# A nanobody against a Leptospira Fic domain protein, mutation by mutation

The target is a Fic domain protein from Leptospira interrogans, the toxin component of a toxin-antitoxin system.

Target sequence, possibly a single domain: MNQKLFQSIEGKKKELDRLRPLSKSILEKLREQFFLEWTYNSNAIEGNTLSLHETDLVLRQGITIGNKSLREHFEVLNHKEGIDFIENTIKKKKIFPSI

The binder is a 117-residue nanobody, starting as: EVQLVESGGGLVQPGRSLTLSCAASGFTVRDSASGWYRQAPGKQRELVAAIGRGTTDYADSVKGRFTISRDNAKNSIYLQMNSLRPEDTALYYCAAIVRRGTLRLYWGQGTQVTVSS

Numbering runs sequentially along each chain, not by an antibody scheme. The target's site includes a helical face bearing Leu70, Arg71, His73, Phe74, Leu77, Asn78 and Glu81, the helical stretch from Val58 to Gln61, and the loop residues Gly62, Ile63, Thr64 and Ser69. The nanobody meets it with its framework and all three binding loops, CDR1 to CDR3.

All structures and binding effects here are model predictions, not experimental findings. Each trial mutates the best design so far, called the reference, and is compared with it.

## Trial 1: T55N

Under T55N, predicted affinity for the target holds steady. This CDR2 position rests against the target's Leu70 as either threonine or asparagine, so the two small polar residues seem interchangeable here. The starting design remains the reference.

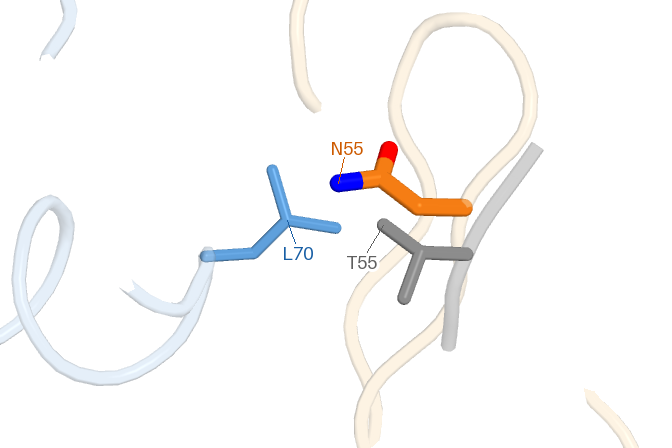
T55N beside the target's Leu70, with the old side chain gray, the new one orange and the target's residue blue. Each close-up shows one of several predicted models, with close polar atoms joined by dashes; the text counts only contacts that most of the models share.

## Trial 2: A33I, S34M and R99K

With A33I, S34M and R99K, predicted affinity is improved. In CDR1, Ala33 touches only the target's Phe74, whereas isoleucine also reaches Thr64, Leu70 and His73. Binder residue 34 only grazes Phe74 before and after, and Lys99 in CDR3 keeps arginine's hydrogen bond to the target's Gly62 backbone.

Elsewhere, the binder's Tyr37 gains a hydrogen bond to the target's Asn78, while its Asp57 and Ala95 settle against Leu70 and Phe74, respectively. Fuller hydrophobic packing by Ile33 is a plausible cause, but this trial cannot separate the mutations. All three enter the reference.

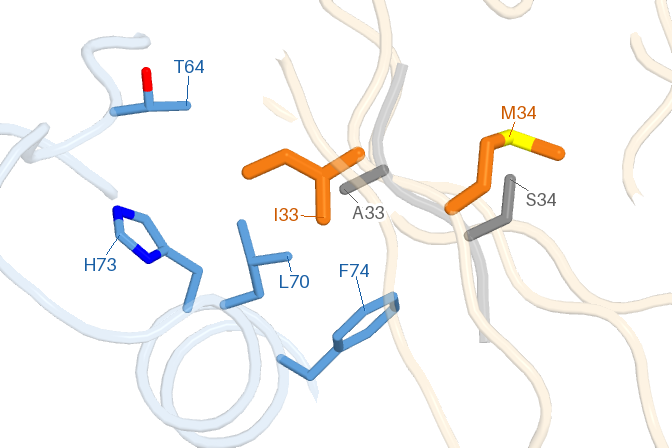
A33I and S34M with the target's Thr64, Leu70, His73 and Phe74.

## Trial 3: A95W

A95W is a predicted loss for binding. Tryptophan at this CDR3 position still touches the target's Phe74, and the binder's Trp107 joins it. However, the binder's Ile33 and Ile97 lose that ring, and its Tyr37 loses the hydrogen bond to Asn78. The added bulk probably displaces useful neighbors, and Ala95 stays.

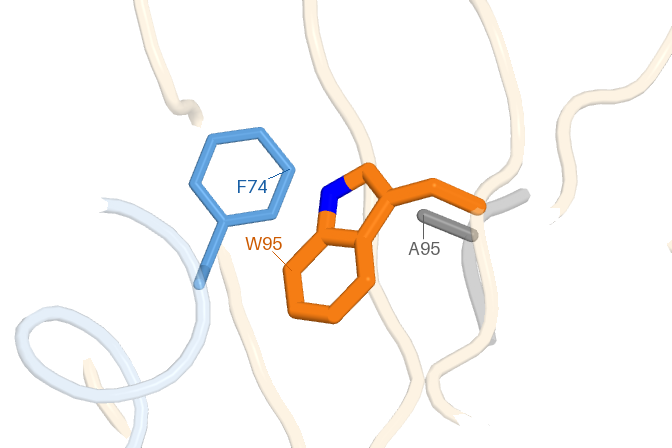
A95W with the target's Phe74.

## Trial 4: L103K

For L103K, the direction of predicted binding is sharply downward. Leu103 in CDR3 lies against the target's Val58, Gly62 and Leu77; with lysine, the nanobody cannot be placed reliably on the target. Burying a charge in these largely nonpolar surroundings is a likely cost. The reference is unchanged.

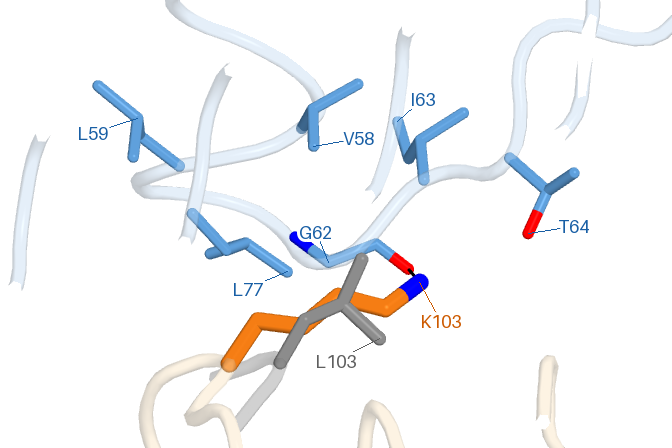
L103K with the target's Val58, Leu59, Gly62, Ile63, Thr64 and Leu77.

## Trial 5: R30S, I33L and T55N

Under R30S, I33L and T55N, modelled affinity goes down. Binder residue 30 has no lasting target contact in either form, and residue 55 stays against the target's Leu70. Leu33 keeps the target's Leu70, His73 and Phe74 but misses Thr64, and the binder's Ala95 loses Phe74. Leucine's different branching may fit less well, though its effect is not isolated. None of these mutations is kept.

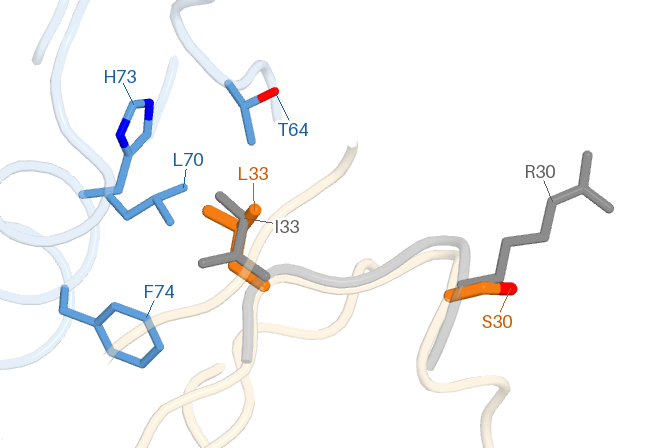
I33L and R30S with the target's Thr64, Leu70, His73 and Phe74.

## Trial 6: A95Y, I97F and L103F

With A95Y, I97F and L103F, predicted affinity is severely compromised. The original CDR3 residues together cover the target's Val58, Gly62, His73, Phe74 and Leu77, and the variant has no trustworthy bound structure. Three new aromatic rings probably overcrowd this surface, although no single one can be blamed. The reference stands.

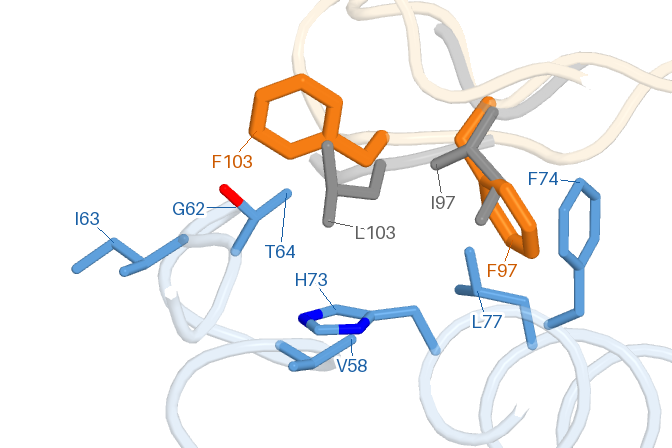
L103F and I97F, laid onto the reference's pose, with the target's Val58, Gly62, Ile63, Thr64, His73, Phe74 and Leu77.

## Trial 7: I33V

I33V is a loss for computed binding. Valine, one carbon smaller, keeps the target's Leu70 and Phe74 but no longer reaches Thr64 or His73. The binder's Ala95 also loses Phe74, and a backbone hydrogen bond from its Tyr58 to the target's Arg71 does not appear to compensate. This single mutation suggests that isoleucine's reach matters, and Ile33 stays.

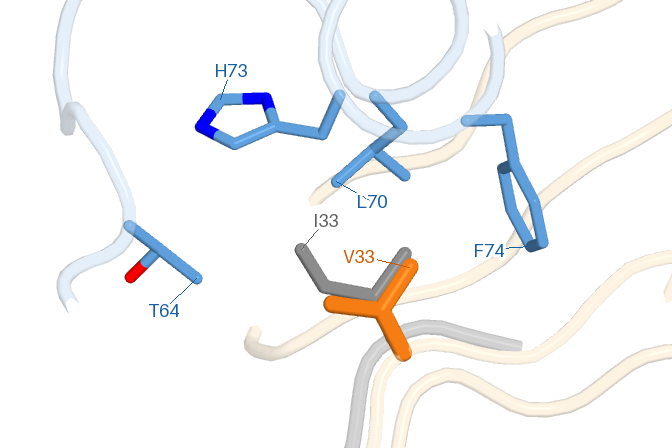
I33V with the target's Thr64, Leu70, His73 and Phe74.

## Trial 8: A59E

For A59E, predicted binding moves in neither direction. Both alanine and glutamate at this CDR2 position merely brush the target's Arg71. Opposite charges need suitable geometry to pair, and no salt bridge appears here. The reference keeps Ala59.

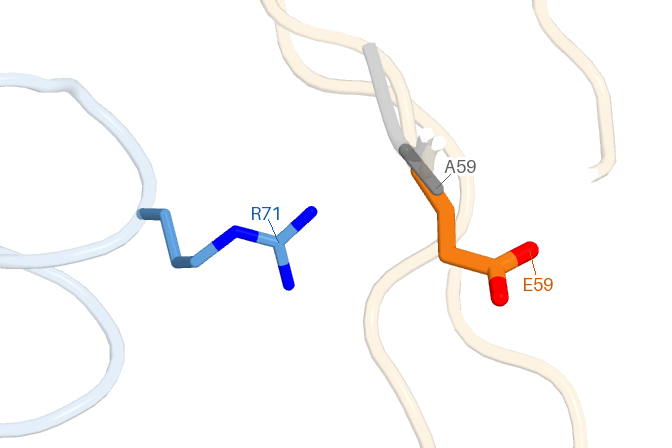
A59E with the target's Arg71.

## Trial 9: G35Y

Under G35Y, expected affinity drops steeply. Gly35 in CDR1 sits just within reach of the target's Phe74, and tyrosine leaves no dependable model of the complex. Glycine's lack of a side chain may leave room that Phe74 needs, so even a residue with little contact can matter. Gly35 stays.

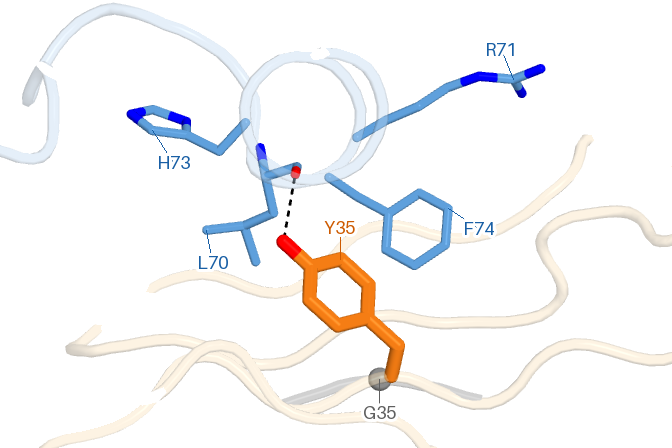
G35Y with the target's Leu70, Arg71, His73 and Phe74.

## Trial 10: G52S

With G52S, predicted affinity is essentially unaltered. Serine in CDR2 sits against the target's Leu70, which glycine hardly reaches, but the binder's Ile33 loses the target's His73. The changes may offset each other, and the mutation is not carried forward.

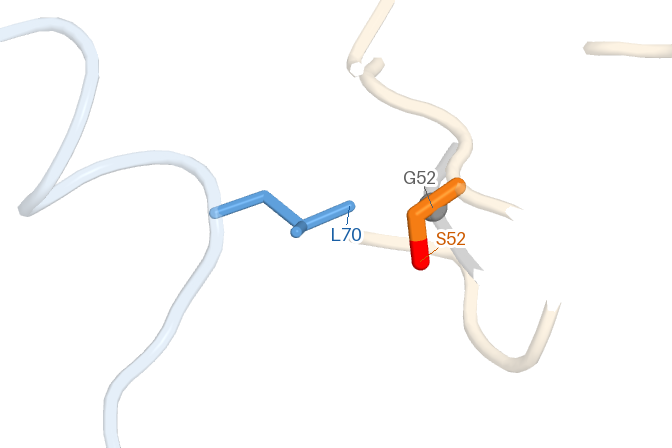
G52S with the target's Leu70.

## Trial 11: D57E

D57E is a predicted gain for binding. In the reference, Asp57 in CDR2 simply leans on the target's Leu70. Glutamate contacts both Ser69 and Leu70 and forms hydrogen bonds to the backbone of Leu70 and Arg71.

These target residues lie where a loop becomes a helix, and backbone NH groups at the start of a helix often lack partners. The extra methylene probably brings the carboxylate close enough to accept their hydrogen bonds. Glu57 enters the reference.

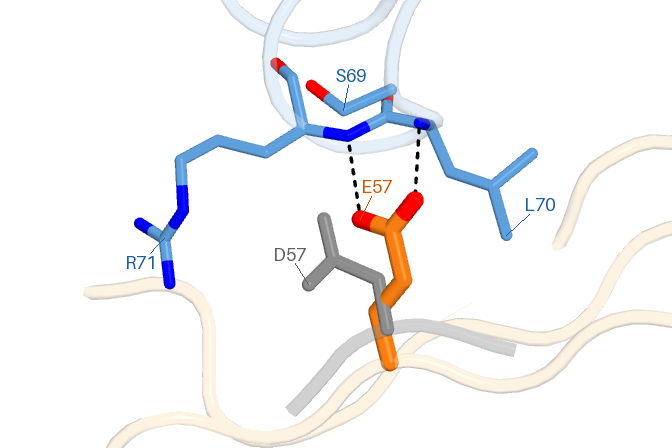
D57E with the target's Ser69, Leu70 and Arg71.

## Trial 12: I97W

For I97W, modelled binding heads steeply downward. Ile97 in CDR3 nestles among the target's His73, Phe74 and Leu77, while the tryptophan variant finds no convincing placement. Its broad, rigid ring is probably too large for this spot. Ile97 stays.

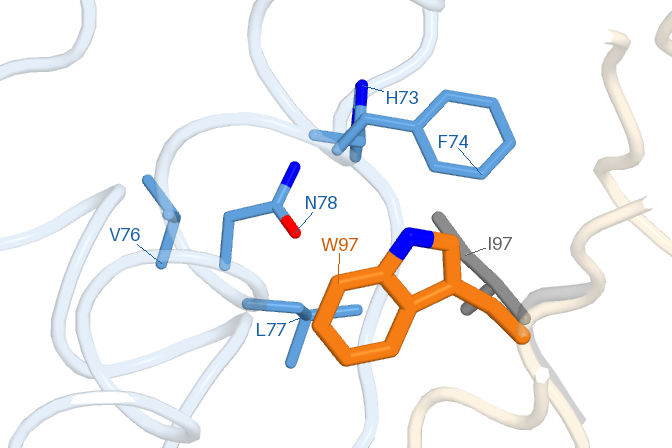
I97W, laid onto the reference's pose, with the target's His73, Phe74, Val76, Leu77 and Asn78.

## Trial 13: I33L, E57K and G101R

Under I33L, E57K and G101R, predicted affinity falls a long way. No reliable complex emerges, so the new contacts are unknown. Lysine cannot accept the hydrogen bonds that Glu57 makes with the target's backbone, which is one plausible cause. Yet leucine also reshapes the well-packed position 33, and arginine adds bulk where the binder's Gly101 skims the target's Gly62. All three mutations are discarded.

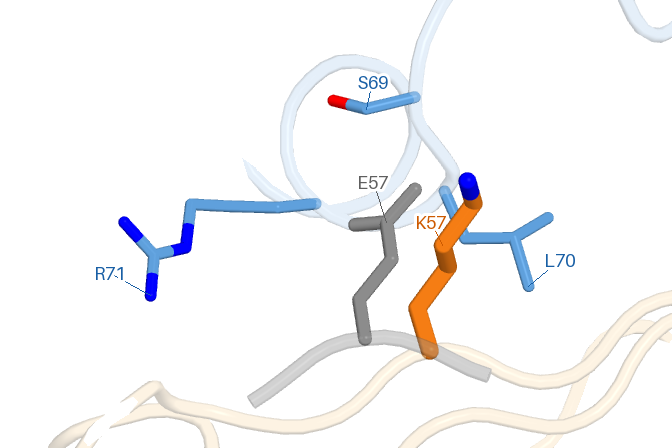
E57K with the target's Ser69, Leu70 and Arg71.

## Trial 14: E57M

With E57M, computed affinity is badly compromised. Methionine has roughly glutamate's length but no carboxylate to engage the target's backbone at Leu70 and Arg71, and the variant's bound position is uncertain. Reach alone therefore seems insufficient. The reference keeps Glu57.

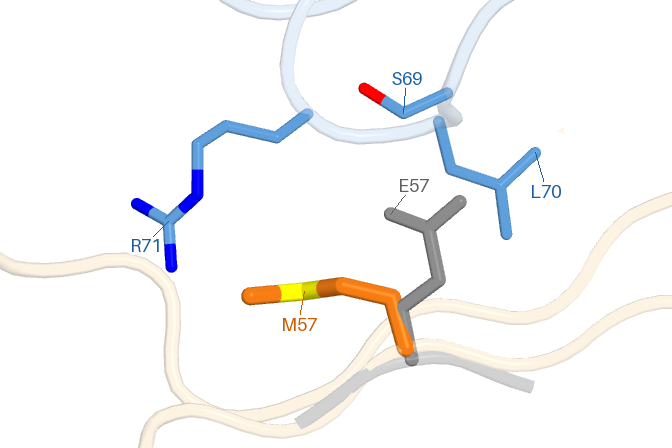
E57M with the target's Ser69, Leu70 and Arg71.

## Trial 15: L103H

L103H is a gain for predicted binding. Leucine here touches the target's Val58, Gly62, Thr64 and Leu77. Histidine keeps Gly62 and Leu77, trades Thr64 for Ile63, and forms a hydrogen bond to the Val58 backbone. Nearby, the binder's Thr102 meets the target's Arg60, and its Lys99 now rests on Gly62 instead of hydrogen bonding to it.

Unlike lysine, histidine is often uncharged, so it may supply a hydrogen bond without the cost of burying a charge. His103 enters the reference.

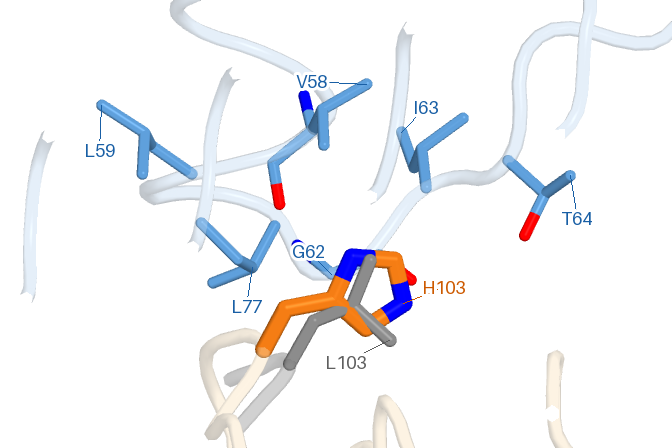
L103H with the target's Val58, Leu59, Gly62, Ile63, Thr64 and Leu77.

## Trial 16: E57W

For E57W, the predicted direction of binding is strongly downward. Tryptophan replaces the carboxylate that engages the target's Leu70 and Arg71 backbone with a bulky ring, and no credible bound arrangement results. As with methionine, the loss of those hydrogen bonds is a likely cause. Glu57 stays.

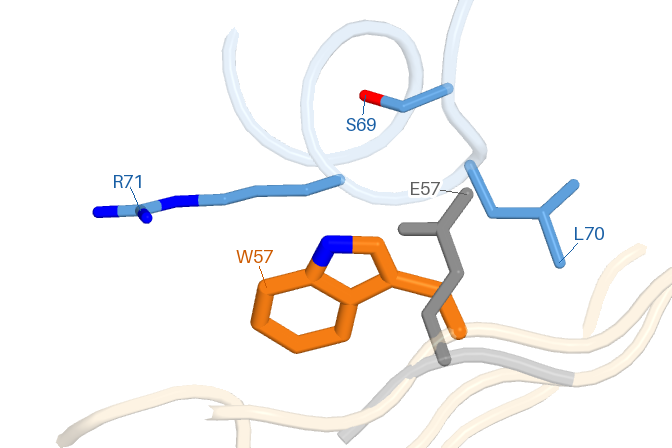
E57W with the target's Ser69, Leu70 and Arg71.

## The final design

The best design is that of trial 15, carrying A33I, S34M, D57E, R99K and L103H. Its predicted binding is far better than the starting nanobody's, although confidence in the modelled interface is only moderate.

Final sequence: EVQLVESGGGLVQPGRSLTLSCAASGFTVRDSIMGWYRQAPGKQRELVAAIGRGTTEYADSVKGRFTISRDNAKNSIYLQMNSLRPEDTALYYCAAIVKRGTHRLYWGQGTQVTVSS

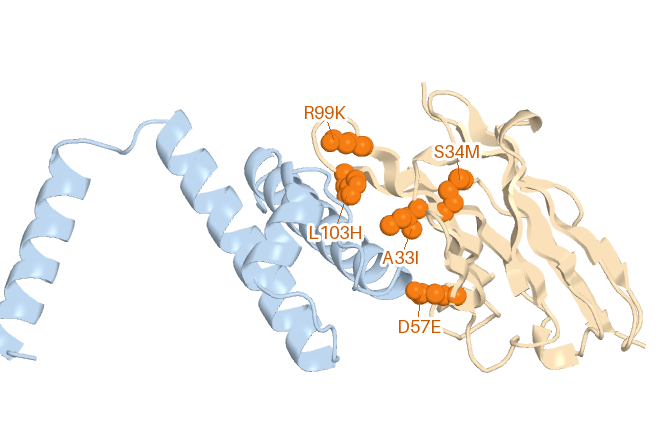
The whole final complex, with the target pale blue, the binder pale orange and the side chains that differ from the start as orange spheres.

## What this target wants from a binder

The predictions favor medium-sized aliphatic side chains over the target's Leu70, His73, Phe74 and Leu77. The binder's Ile33 and Ile97 fill this role, supported by Leu47 and Leu105, while Gly35 and Ala95 stay small beside the target's Phe74.

Around that core, they favor polar groups that reach the target's backbone: glutamate at binder position 57 for Leu70 and Arg71, and histidine at 103 for Val58. In the final model, the framework also contributes hydrogen bonds from Tyr37 to the target's Asn78 and from Trp107 to its Glu81, plus a salt bridge from Arg45 to Glu81, though no trial mutates these positions.

The substitutions tried singly at binder positions 52, 55 and 59 make little predicted difference. The predictions disfavor large aromatics at 35, 95 and 97, shortening Ile33, lysine at 103, and giving up the carboxylate at 57.